A protein surface made of a helix, a loop and an adjoining strand poses a mixed chemical problem. A binder has to cover nonpolar side chains, accommodate the charged ones among them, and offer hydrogen bonds to backbone groups that would otherwise face water. Here an antibody Fv was varied against such a site on an acylphosphatase from Bacteroidales. All structures and binding effects described are computed predictions, not experimental measurements.

Target sequence: MKSVAITVKGRVQGVGYRFFILRHAKELGVKGFVKNLTNGDVYIEATGTPEQIDTLVKHCWSGPISSIVKEVIVEDSPNAHSSLFAIIS

Starting Fv: VH: QVQLVQSGAEVKKPGASVKVSCKASGYTFTRGYINWVRQAPGQGLEWMGDIDPYNGKTQYDKKFQGRVTMTRDTSISTAYMELSRLRSDDTAVYYCARSWRRPYSPQIFDVWGQGTTVTVSS VL: DIQMTQSPSFLSASVGDRVTITCRASQGIIRLLAWYQQKPEKAPKRLIYAAINLASGVPSRFSGSGSGTEFTLTISSLQPEDFATYYCQQNYGSPVTFGQGTKLEIK

Folding the sequences together gives this model.
Amino acid sequence: MKSVAITVKGRVQGVGYRFFILRHAKELGVKGFVKNLTNGDVYIEATGTPEQIDTLVKHCWSGPISSIVKEVIVEDSPNAHSSLFAIIS
Amino acid sequence: QVQLVQSGAEVKKPGASVKVSCKASGYTFTRGYINWVRQAPGQGLEWMGDIDPYNGKTQYDKKFQGRVTMTRDTSISTAYMELSRLRSDDTAVYYCARSWRRPYSPQIFDVWGQGTTVTVSS
Amino acid sequence: DIQMTQSPSFLSASVGDRVTITCRASQGIIRLLAWYQQKPEKAPKRLIYAAINLASGVPSRFSGSGSGTEFTLTISSLQPEDFATYYCQQNYGSPVTFGQGTKLEIK
């Protein structure tokens, strides 16, 4: 199992991005959360297998059709998650 | 400014080995993967593999597995690619290229070296 | 391996023309595609990443589109400095692979 923190930059708020990530994270079985940041970024913490995290990050780069993803920053995280993936505030 | 500067052109005979260097400057060397891409005369681009300069771990395309060795020396911010048992069809320009070191992230090549011409002829 | 097929392989055009180059992937790669420009005896230069994002310092006449298996690079009004070879590259799967290239020549 692997835990990561992901910061997504671009036109990623108000475009369905968090729901897009939620759907894919649930399909993969990844645990953690996604939230909007006040600076306009989307922030994700995720726990899963290396393969699950790889696939999730690929979806982060794609985003939903109305989004423009400029950058995805992935870092190792000490925070392990066991709860079902959720949108938080 | 961010740069990758490669060693000079090499002429080799079949069966020999070549070692190309790629010196990085203008950024923290261990924060970006160094990828090696070659281009035969009049041909397209072919990815050979990469190295994570933080831990030295490598990934090679299966076409080159067993003939290629990628290494680095973090003290001088330099990556190396060595290709052994050279054949005439290894004649190419060899590029190094940076992608940011991000776990489970797709490779995006944002900075390229100037290229090193390796000619293999009898 | 994921094969990338570009068309056309050759393109002859005049300054001021609108030029479109296509790239097809052998399987879905969502938006994980980059475009590179290469001039003779020079290293490739990144133009577009993630199918649609213009890299820093690239003129706005360049644009990218597509998702899944079909992608395009468009130059809206061709300039003399745009005569080069263009490559697409997928970074969805391993190994990363490039299209065979499209050489854009002056008419």

Antibody residues are marked HC (heavy chain) or LC (light chain), and residues without a prefix belong to the target. Numbering runs sequentially along each chain and follows no antibody scheme. Each variant was built on the current lead, initially the starting Fv, and compared with it.

## Variant 1: HC Pro103, HC Ile108 and LC Asn53

The first variant combined HC Pro103 to Gln, HC Ile108 to Met and LC Asn53 to Asp. The proline had rested on Val74, the isoleucine had grazed Trp61, and the asparagine had hydrogen-bonded to the Val69 backbone.

With these swaps, the modelled complex seemed far more loosely bound, and they were dropped. No reliable pose emerged. Aspartate lacks asparagine's side-chain hydrogen-bond donor, which may have mattered, but no single swap could be blamed.

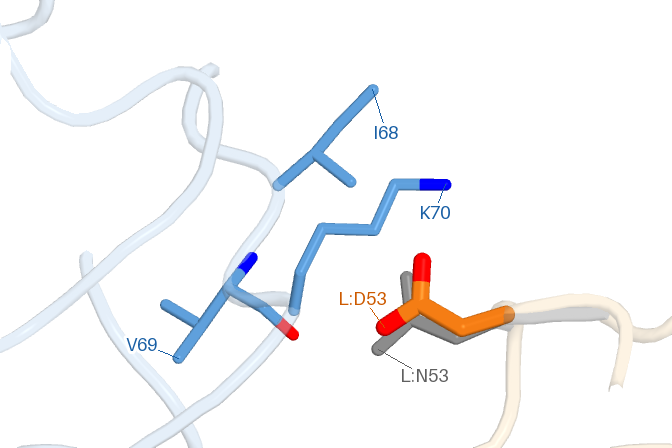
LC Asn53 to Asp, overlaid on the earlier pose near Ile68, Val69 and Lys70, with the old side chain gray, the new one orange and target residues blue. Throughout, dashed lines are the polar contacts of just the one model drawn; the text goes by what most predictions agree on, which may be fewer bonds.

## Variant 2: LC Arg31

The swap LC Arg31 to Phe replaced a residue that lay against Ser62 and hydrogen-bonded to the backbones of Ser62, Ile65 and Ser67.

It was predicted to make the antibody bind far worse, and was discarded. The variant could not be placed confidently on the target. A rigid, nonpolar ring probably suited this cluster of polar backbone groups poorly.

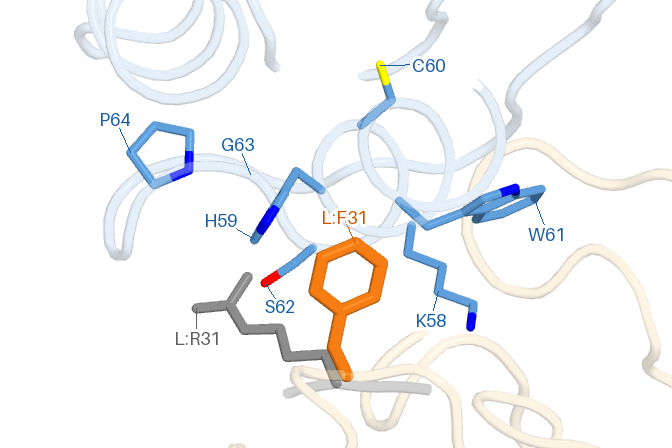
LC Arg31 to Phe, overlaid on the earlier pose beside target residues Lys58 through Pro64.

## Variant 3: HC Arg102

Next came HC Arg102 to Gln, in CDR-H3, where the arginine had formed a salt bridge with Glu71.

The swap was predicted to favor complex formation, and this variant became the current lead. Glutamine hydrogen-bonded to the Val74 backbone instead. A neutral amide costs less to pull out of water than a charged group, which may have made the trade worthwhile in this setting.

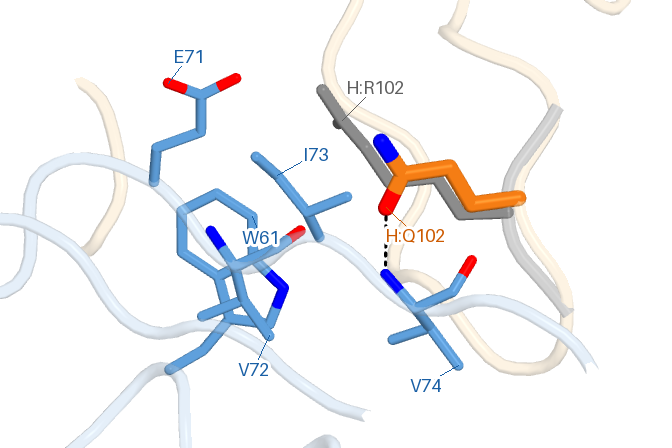
HC Arg102 to Gln, with target Trp61 and Glu71 through Val74.

## Variant 4: HC Ile108 and LC Arg31

This variant paired HC Ile108 to Leu with LC Arg31 to Lys. In the current lead, the isoleucine packed against Trp61, while the arginine still touched Ser62 and bonded to the backbone there and at Ile65 and Ser67.

The pair was a likely setback for predicted binding and was not kept. Leucine only brushed Trp61, and lysine stayed against Ser62 without the hydrogen bonds. LC Ile30 gained contact with His59, while LC Ile52 lost Ile68. Either swap could have been responsible.

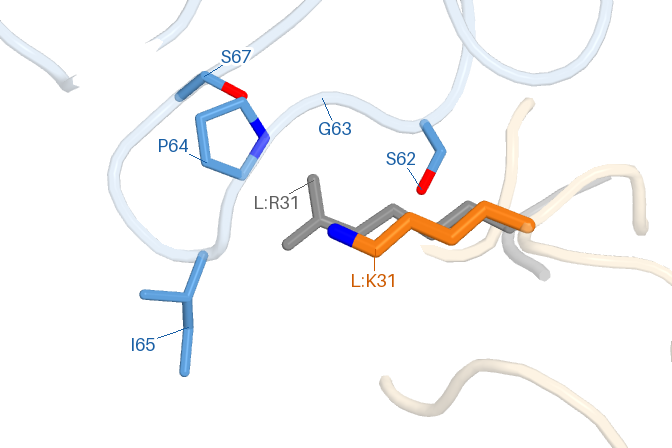
LC Arg31 to Lys, with target Ser62 through Ile65 and Ser67.

## Variant 5: HC Tyr104

HC Tyr104 to Leu altered a CDR-H3 residue that lay across Pro50, Ile53, Asp54 and Val57 on the target helix.

In the modelled complex, this variant bound far less favorably than the current lead, so tyrosine stayed. There was no dependable pose to inspect. Leucine is also hydrophobic, but it probably lacked the reach and flat face needed to cover this stretch of helix.

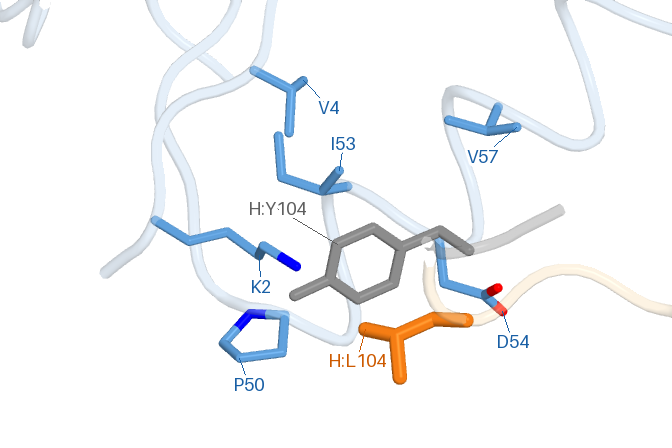
HC Tyr104 to Leu, with target residues including Pro50, Ile53, Asp54 and Val57.

## Variant 6: LC Ile30

In CDR-L1, LC Ile30 to Leu reshaped a side chain that touched Lys58 and Ser62.

Given this swap, the model expected improved binding, and it was carried forward. Leucine kept both contacts and added His59. The two residues are isomers, so the gain plausibly came from shape: branching farther from the backbone may have let leucine settle more fully against the helix.

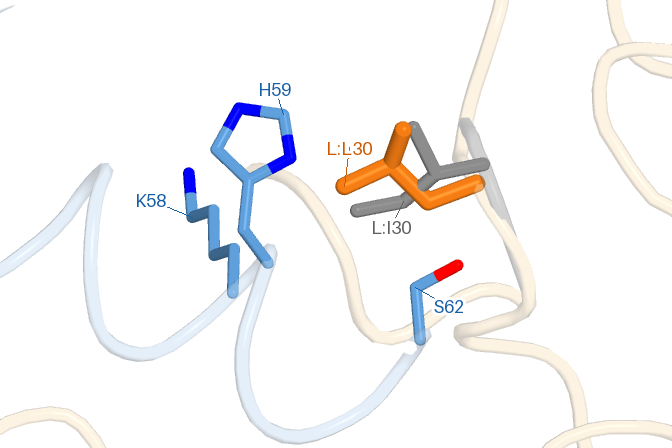
LC Ile30 to Leu, with target Lys58, His59 and Ser62.

## Variant 7: LC Arg31

LC Arg31 to Lys was now tried alone. The arginine still contacted Ser62 and the backbones of Ser62, Ile65 and Ser67.

With lysine, the predicted complex seemed about as tightly bound, and the current lead kept its arginine. Lysine again touched Ser62 but lost the hydrogen bonds, suggesting that a long, flexible, positive side chain was enough. This cast suspicion on the HC Ile108 swap in variant 4, although the lead had changed in between.

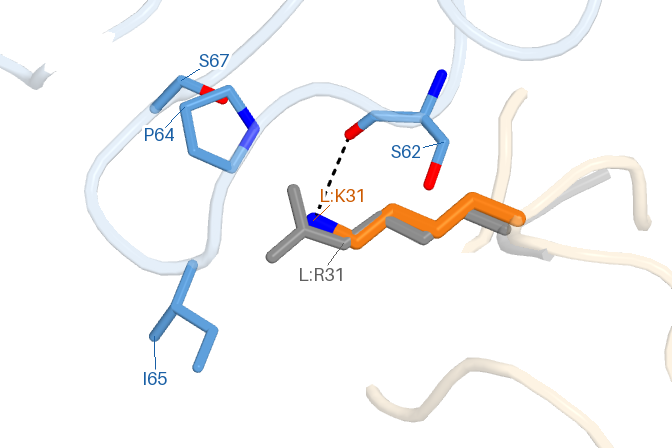
LC Arg31 to Lys, with target Ser62, Pro64, Ile65 and Ser67.

## Variant 8: LC Tyr92

LC Tyr92 to Lys changed a CDR-L3 residue that packed against Lys58 and hydrogen-bonded to it through its own backbone.

The prediction was that the antibody would bind worse, and the swap was set aside. The backbone bond survived but the packing disappeared, while HC Tyr104 picked up Lys2. Placing a positive charge beside Lys58 may have compounded the loss of the ring.

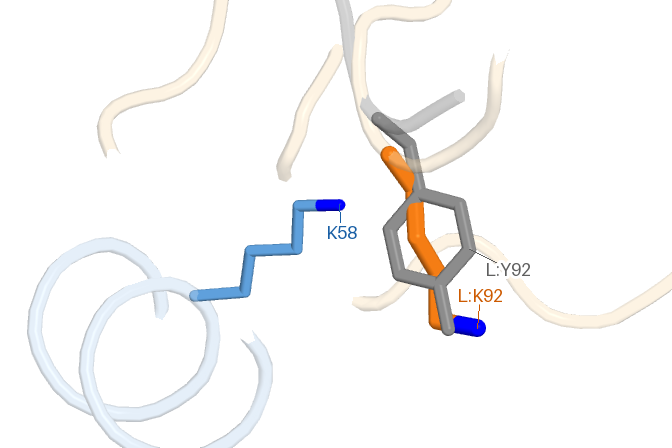
LC Tyr92 to Lys, beside target Lys58.

## Variant 9: HC Asp52 and HC Tyr54

Two CDR-H2 swaps came together, HC Asp52 to Asn and HC Tyr54 to Ser. Neither original residue had a lasting contact with the target.

By the model's account, the pair likely favored complex formation, and both entered the current lead. The new residues made no steady contact either, and HC Gln102 lost a hydrogen bond it had been making to the Val72 backbone. The contacts did not explain the gain.

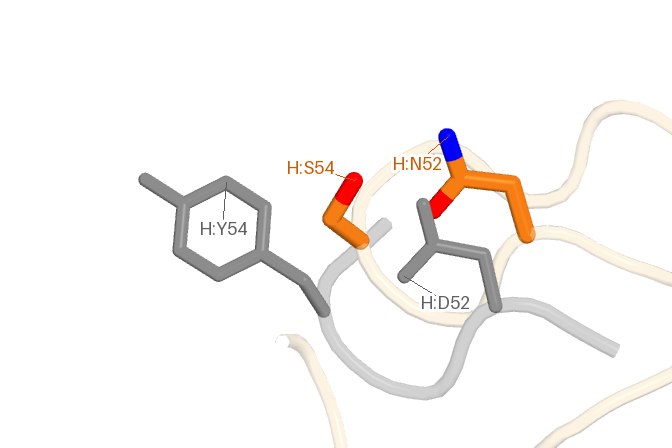
HC Asp52 to Asn and HC Tyr54 to Ser, with no target residue near enough to draw.

## Variant 10: LC Leu30

LC Leu30 to Trp enlarged the side chain lying against Lys58, His59 and Ser62.

This was likely a large setback for computed binding, and leucine remained. Tryptophan touched Lys58 and His59 but not Ser62, while LC Tyr49 gained packing with Lys70. The indole was probably too bulky for a spot that had accommodated isoleucine and leucine.

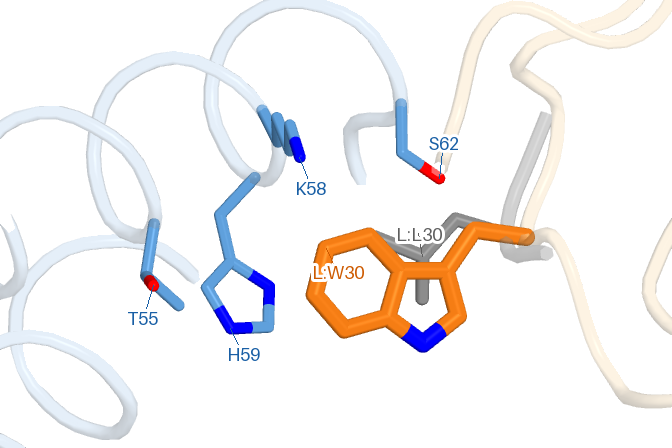
LC Leu30 to Trp, with target Thr55, Lys58, His59 and Ser62.

## Variant 11: HC Gly32, HC Asn55 and HC Pro103

Each heavy-chain CDR received a swap: HC Gly32 to Tyr, HC Asn55 to Ser and HC Pro103 to Leu. By this stage none of the three, even the proline, touched the target consistently.

In the modelled complex, the variant bound more favorably than the current lead and replaced it. Leucine lightly touched Val4, Val74 and Asp76, while the other two made no steady contact. Neighboring HC Gln102 regained its Val72 backbone bond and packed against Ile73 and Val74. Removing proline's constraint may have let CDR-H3 fit the strand better, but no swap was tested alone.

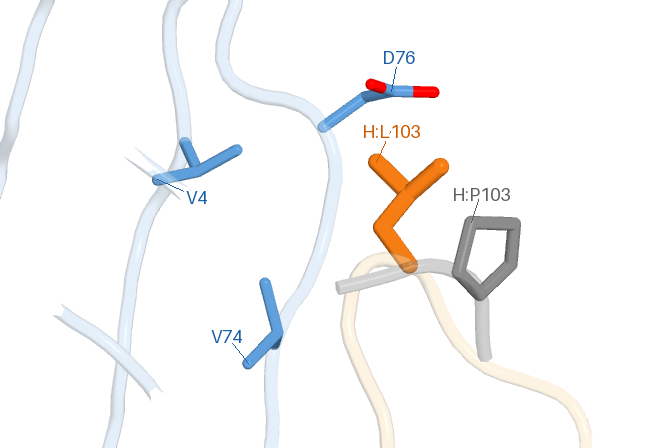
HC Pro103 to Leu, with target Val4, Val74 and Asp76.

## Variant 12: HC Pro53, HC Trp100 and LC Ile29

HC Pro53 to Leu, HC Trp100 to Lys and LC Ile29 to Val all altered residues without a persistent target contact.

Given these swaps, the model expected essentially unaltered binding, and none was retained. The lysine formed a salt bridge with Glu71, but HC Gln102 lost both its hydrogen bond and its packing at Val74. The gain and losses may have cancelled.

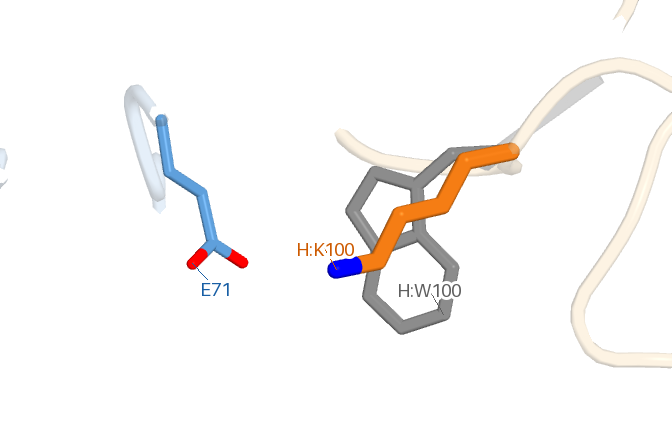
HC Trp100 to Lys, beside target Glu71.

## Variant 13: HC Ser99, HC Ile108 and LC Ala55

This variant carried HC Ser99 to Asp, HC Ile108 to Gln and LC Ala55 to Ser. None of these positions engaged the target steadily in the current lead.

With the three swaps, the computed complex seemed more loosely bound, and they were dropped. The new glutamine skimmed Trp61, but HC Gln102 lost its Val72 and Val74 backbone bonds and its Ile73 contact. The swaps may have disturbed CDR-H3 indirectly, though their separate roles were unresolved.

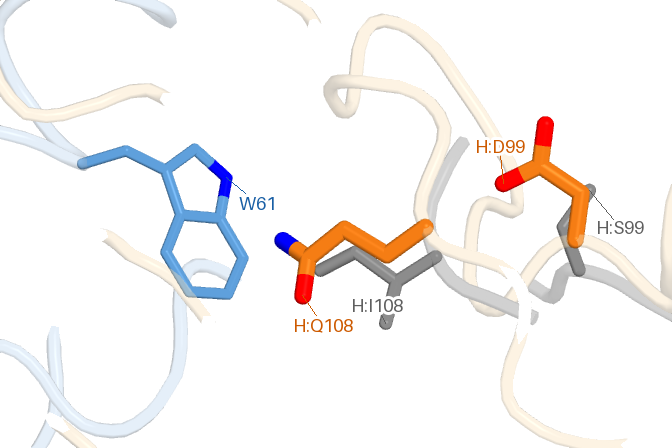
HC Ile108 to Gln and HC Ser99 to Asp, with target Trp61.

## Variant 14: LC Leu32

LC Leu32 to His changed a CDR-L1 residue that nestled against Lys58 and Trp61.

The swap was predicted to make the antibody bind worse and was not adopted. Histidine kept both contacts and even hydrogen-bonded to the Lys58 backbone, but LC Tyr49 lost Trp61 and HC Tyr104 lost Pro50. The added bond apparently did not repay the disturbed packing.

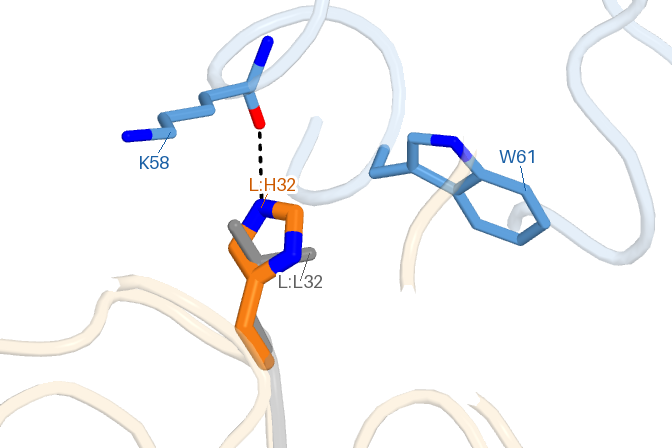
LC Leu32 to His, with target Lys58 and Trp61.

## Variant 15: LC Tyr49

LC Tyr49 to Glu replaced a framework residue that leaned on Trp61 and hydrogen-bonded to the Lys70 backbone.

The swap was predicted to strongly disfavor complex formation, so tyrosine stayed. Glutamate made no lasting contact. LC Ala50 also lost Trp61, LC Ile52 lost Ile68, and HC Gln102 lost its Val74 backbone bond. A carboxylate was probably a poor neighbor for the indole, and the tyrosine may have helped seat the surrounding interface.

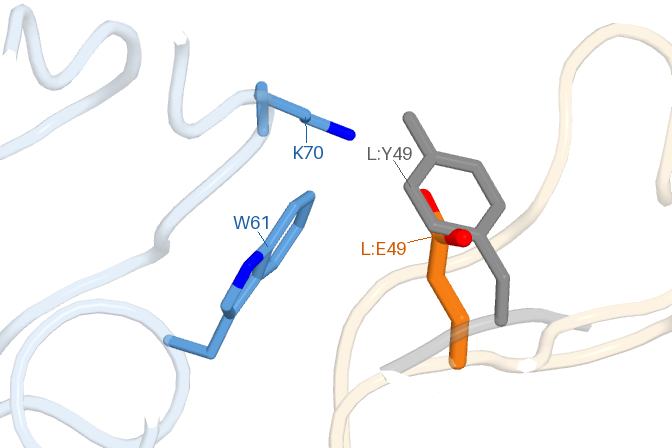
LC Tyr49 to Glu, with target Trp61 and Lys70.

## Variant 16: LC Arg31 and LC Tyr92

LC Arg31 to Tyr was combined with LC Tyr92 to Glu. The arginine had bonded to the Ser62, Ile65 and Ser67 backbones, and the original tyrosine had engaged Lys58.

The pair was likely a major setback for modelled binding and was discarded. No trustworthy pose was found. The result echoed the earlier ring at LC position 31 and the lost ring at LC position 92, but their shares could not be separated.

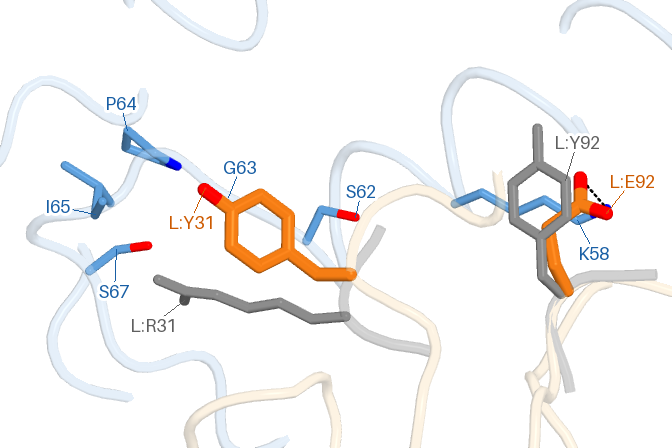
LC Arg31 to Tyr and LC Tyr92 to Glu, overlaid on the earlier pose near Lys58, Ser62, Ile65 and Ser67.

## Variant 17: HC Gln102

HC Gln102 to Arg restored the starting residue. The glutamine now bonded to the Val72 and Val74 backbones and packed against Ile73 and Val74.

In the modelled complex, this variant bound about as favorably as the current lead, which kept glutamine. Arginine only grazed Ile73, while HC Leu103 gained Glu75 and HC Tyr104 lost Pro50. These contacts did not readily explain the tie, but glutamine's earlier advantage apparently depended on the surrounding sequence.

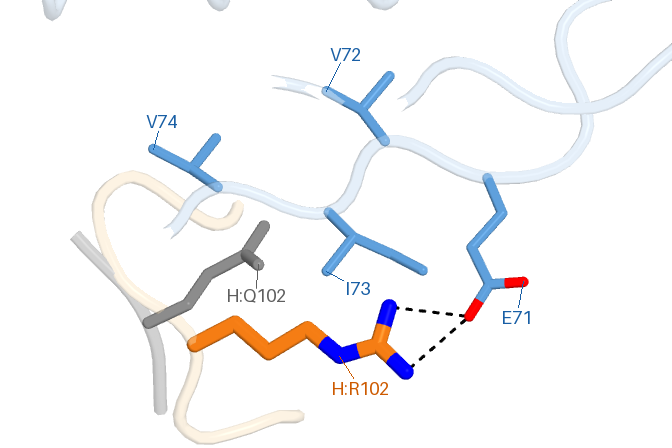
HC Gln102 to Arg, with target Glu71 through Val74.

## Variant 18: HC Gln102

HC Gln102 to Ser shortened the same residue, which lay along the strand from Val72 to Val74.

Given serine, the model expected diminished binding, and glutamine stayed. Serine had no stable contact with the target, although HC Tyr104 gained Lys2 and Val74. Since glutamine and arginine both served here, serine was probably too short.

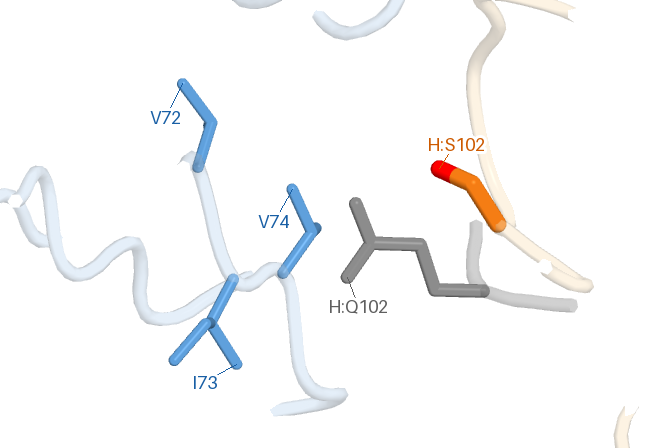
HC Gln102 to Ser, with target Val72, Ile73 and Val74.

## The resulting design and what the site favors

The best design was variant 11, predicted to bind far better than the starting Fv. It carried HC Gly32 to Tyr, HC Asp52 to Asn, HC Tyr54 to Ser, HC Asn55 to Ser, HC Arg102 to Gln, HC Pro103 to Leu and LC Ile30 to Leu.

Final Fv: VH: QVQLVQSGAEVKKPGASVKVSCKASGYTFTRYYINWVRQAPGQGLEWMGDINPSSGKTQYDKKFQGRVTMTRDTSISTAYMELSRLRSDDTAVYYCARSWRQLYSPQIFDVWGQGTTVTVSS VL: DIQMTQSPSFLSASVGDRVTITCRASQGILRLLAWYQQKPEKAPKRLIYAAINLASGVPSRFSGSGSGTEFTLTISSLQPEDFATYYCQQNYGSPVTFGQGTKLEIK

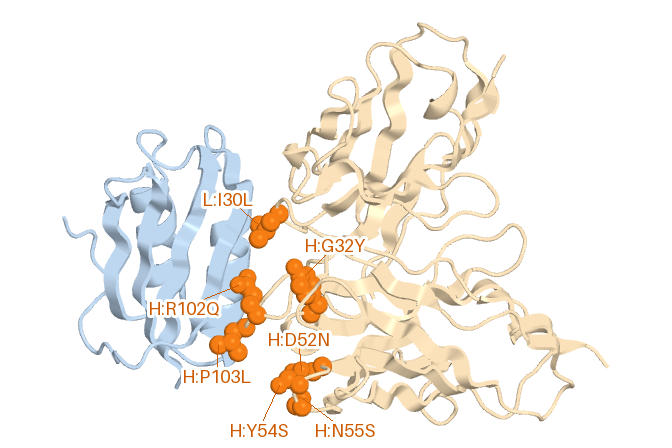
The whole final complex, with the target pale blue, the binder pale orange and side chains that differ from the start as orange spheres.

The predictions favored aromatic cover along the target helix: HC Tyr104 over Pro50, Ile53, Asp54 and Val57, LC Tyr92 against Lys58, and LC Tyr49 against Trp61. They also favored medium aliphatic side chains at LC positions 30 and 32, with leucine the best of those tried. HC Pro106 and LC Ala50 completed the packing around Trp61 but were never varied.

Near the target's polar backbone, the predictions favored a long, positive residue at LC position 31, either arginine or lysine, and a long, polar one at HC position 102, where glutamine matched or beat arginine. LC Asn53 supplied another backbone bond, though its value was never isolated.

The choices to avoid, by these predictions, were rings at LC position 31, great bulk at LC position 30, polar replacements for LC Leu32 or LC Tyr49, a short side chain at HC position 102, and the loss of any of the three interface tyrosines. A new hydrogen bond or salt bridge brought no predicted gain when established packing was lost along with it.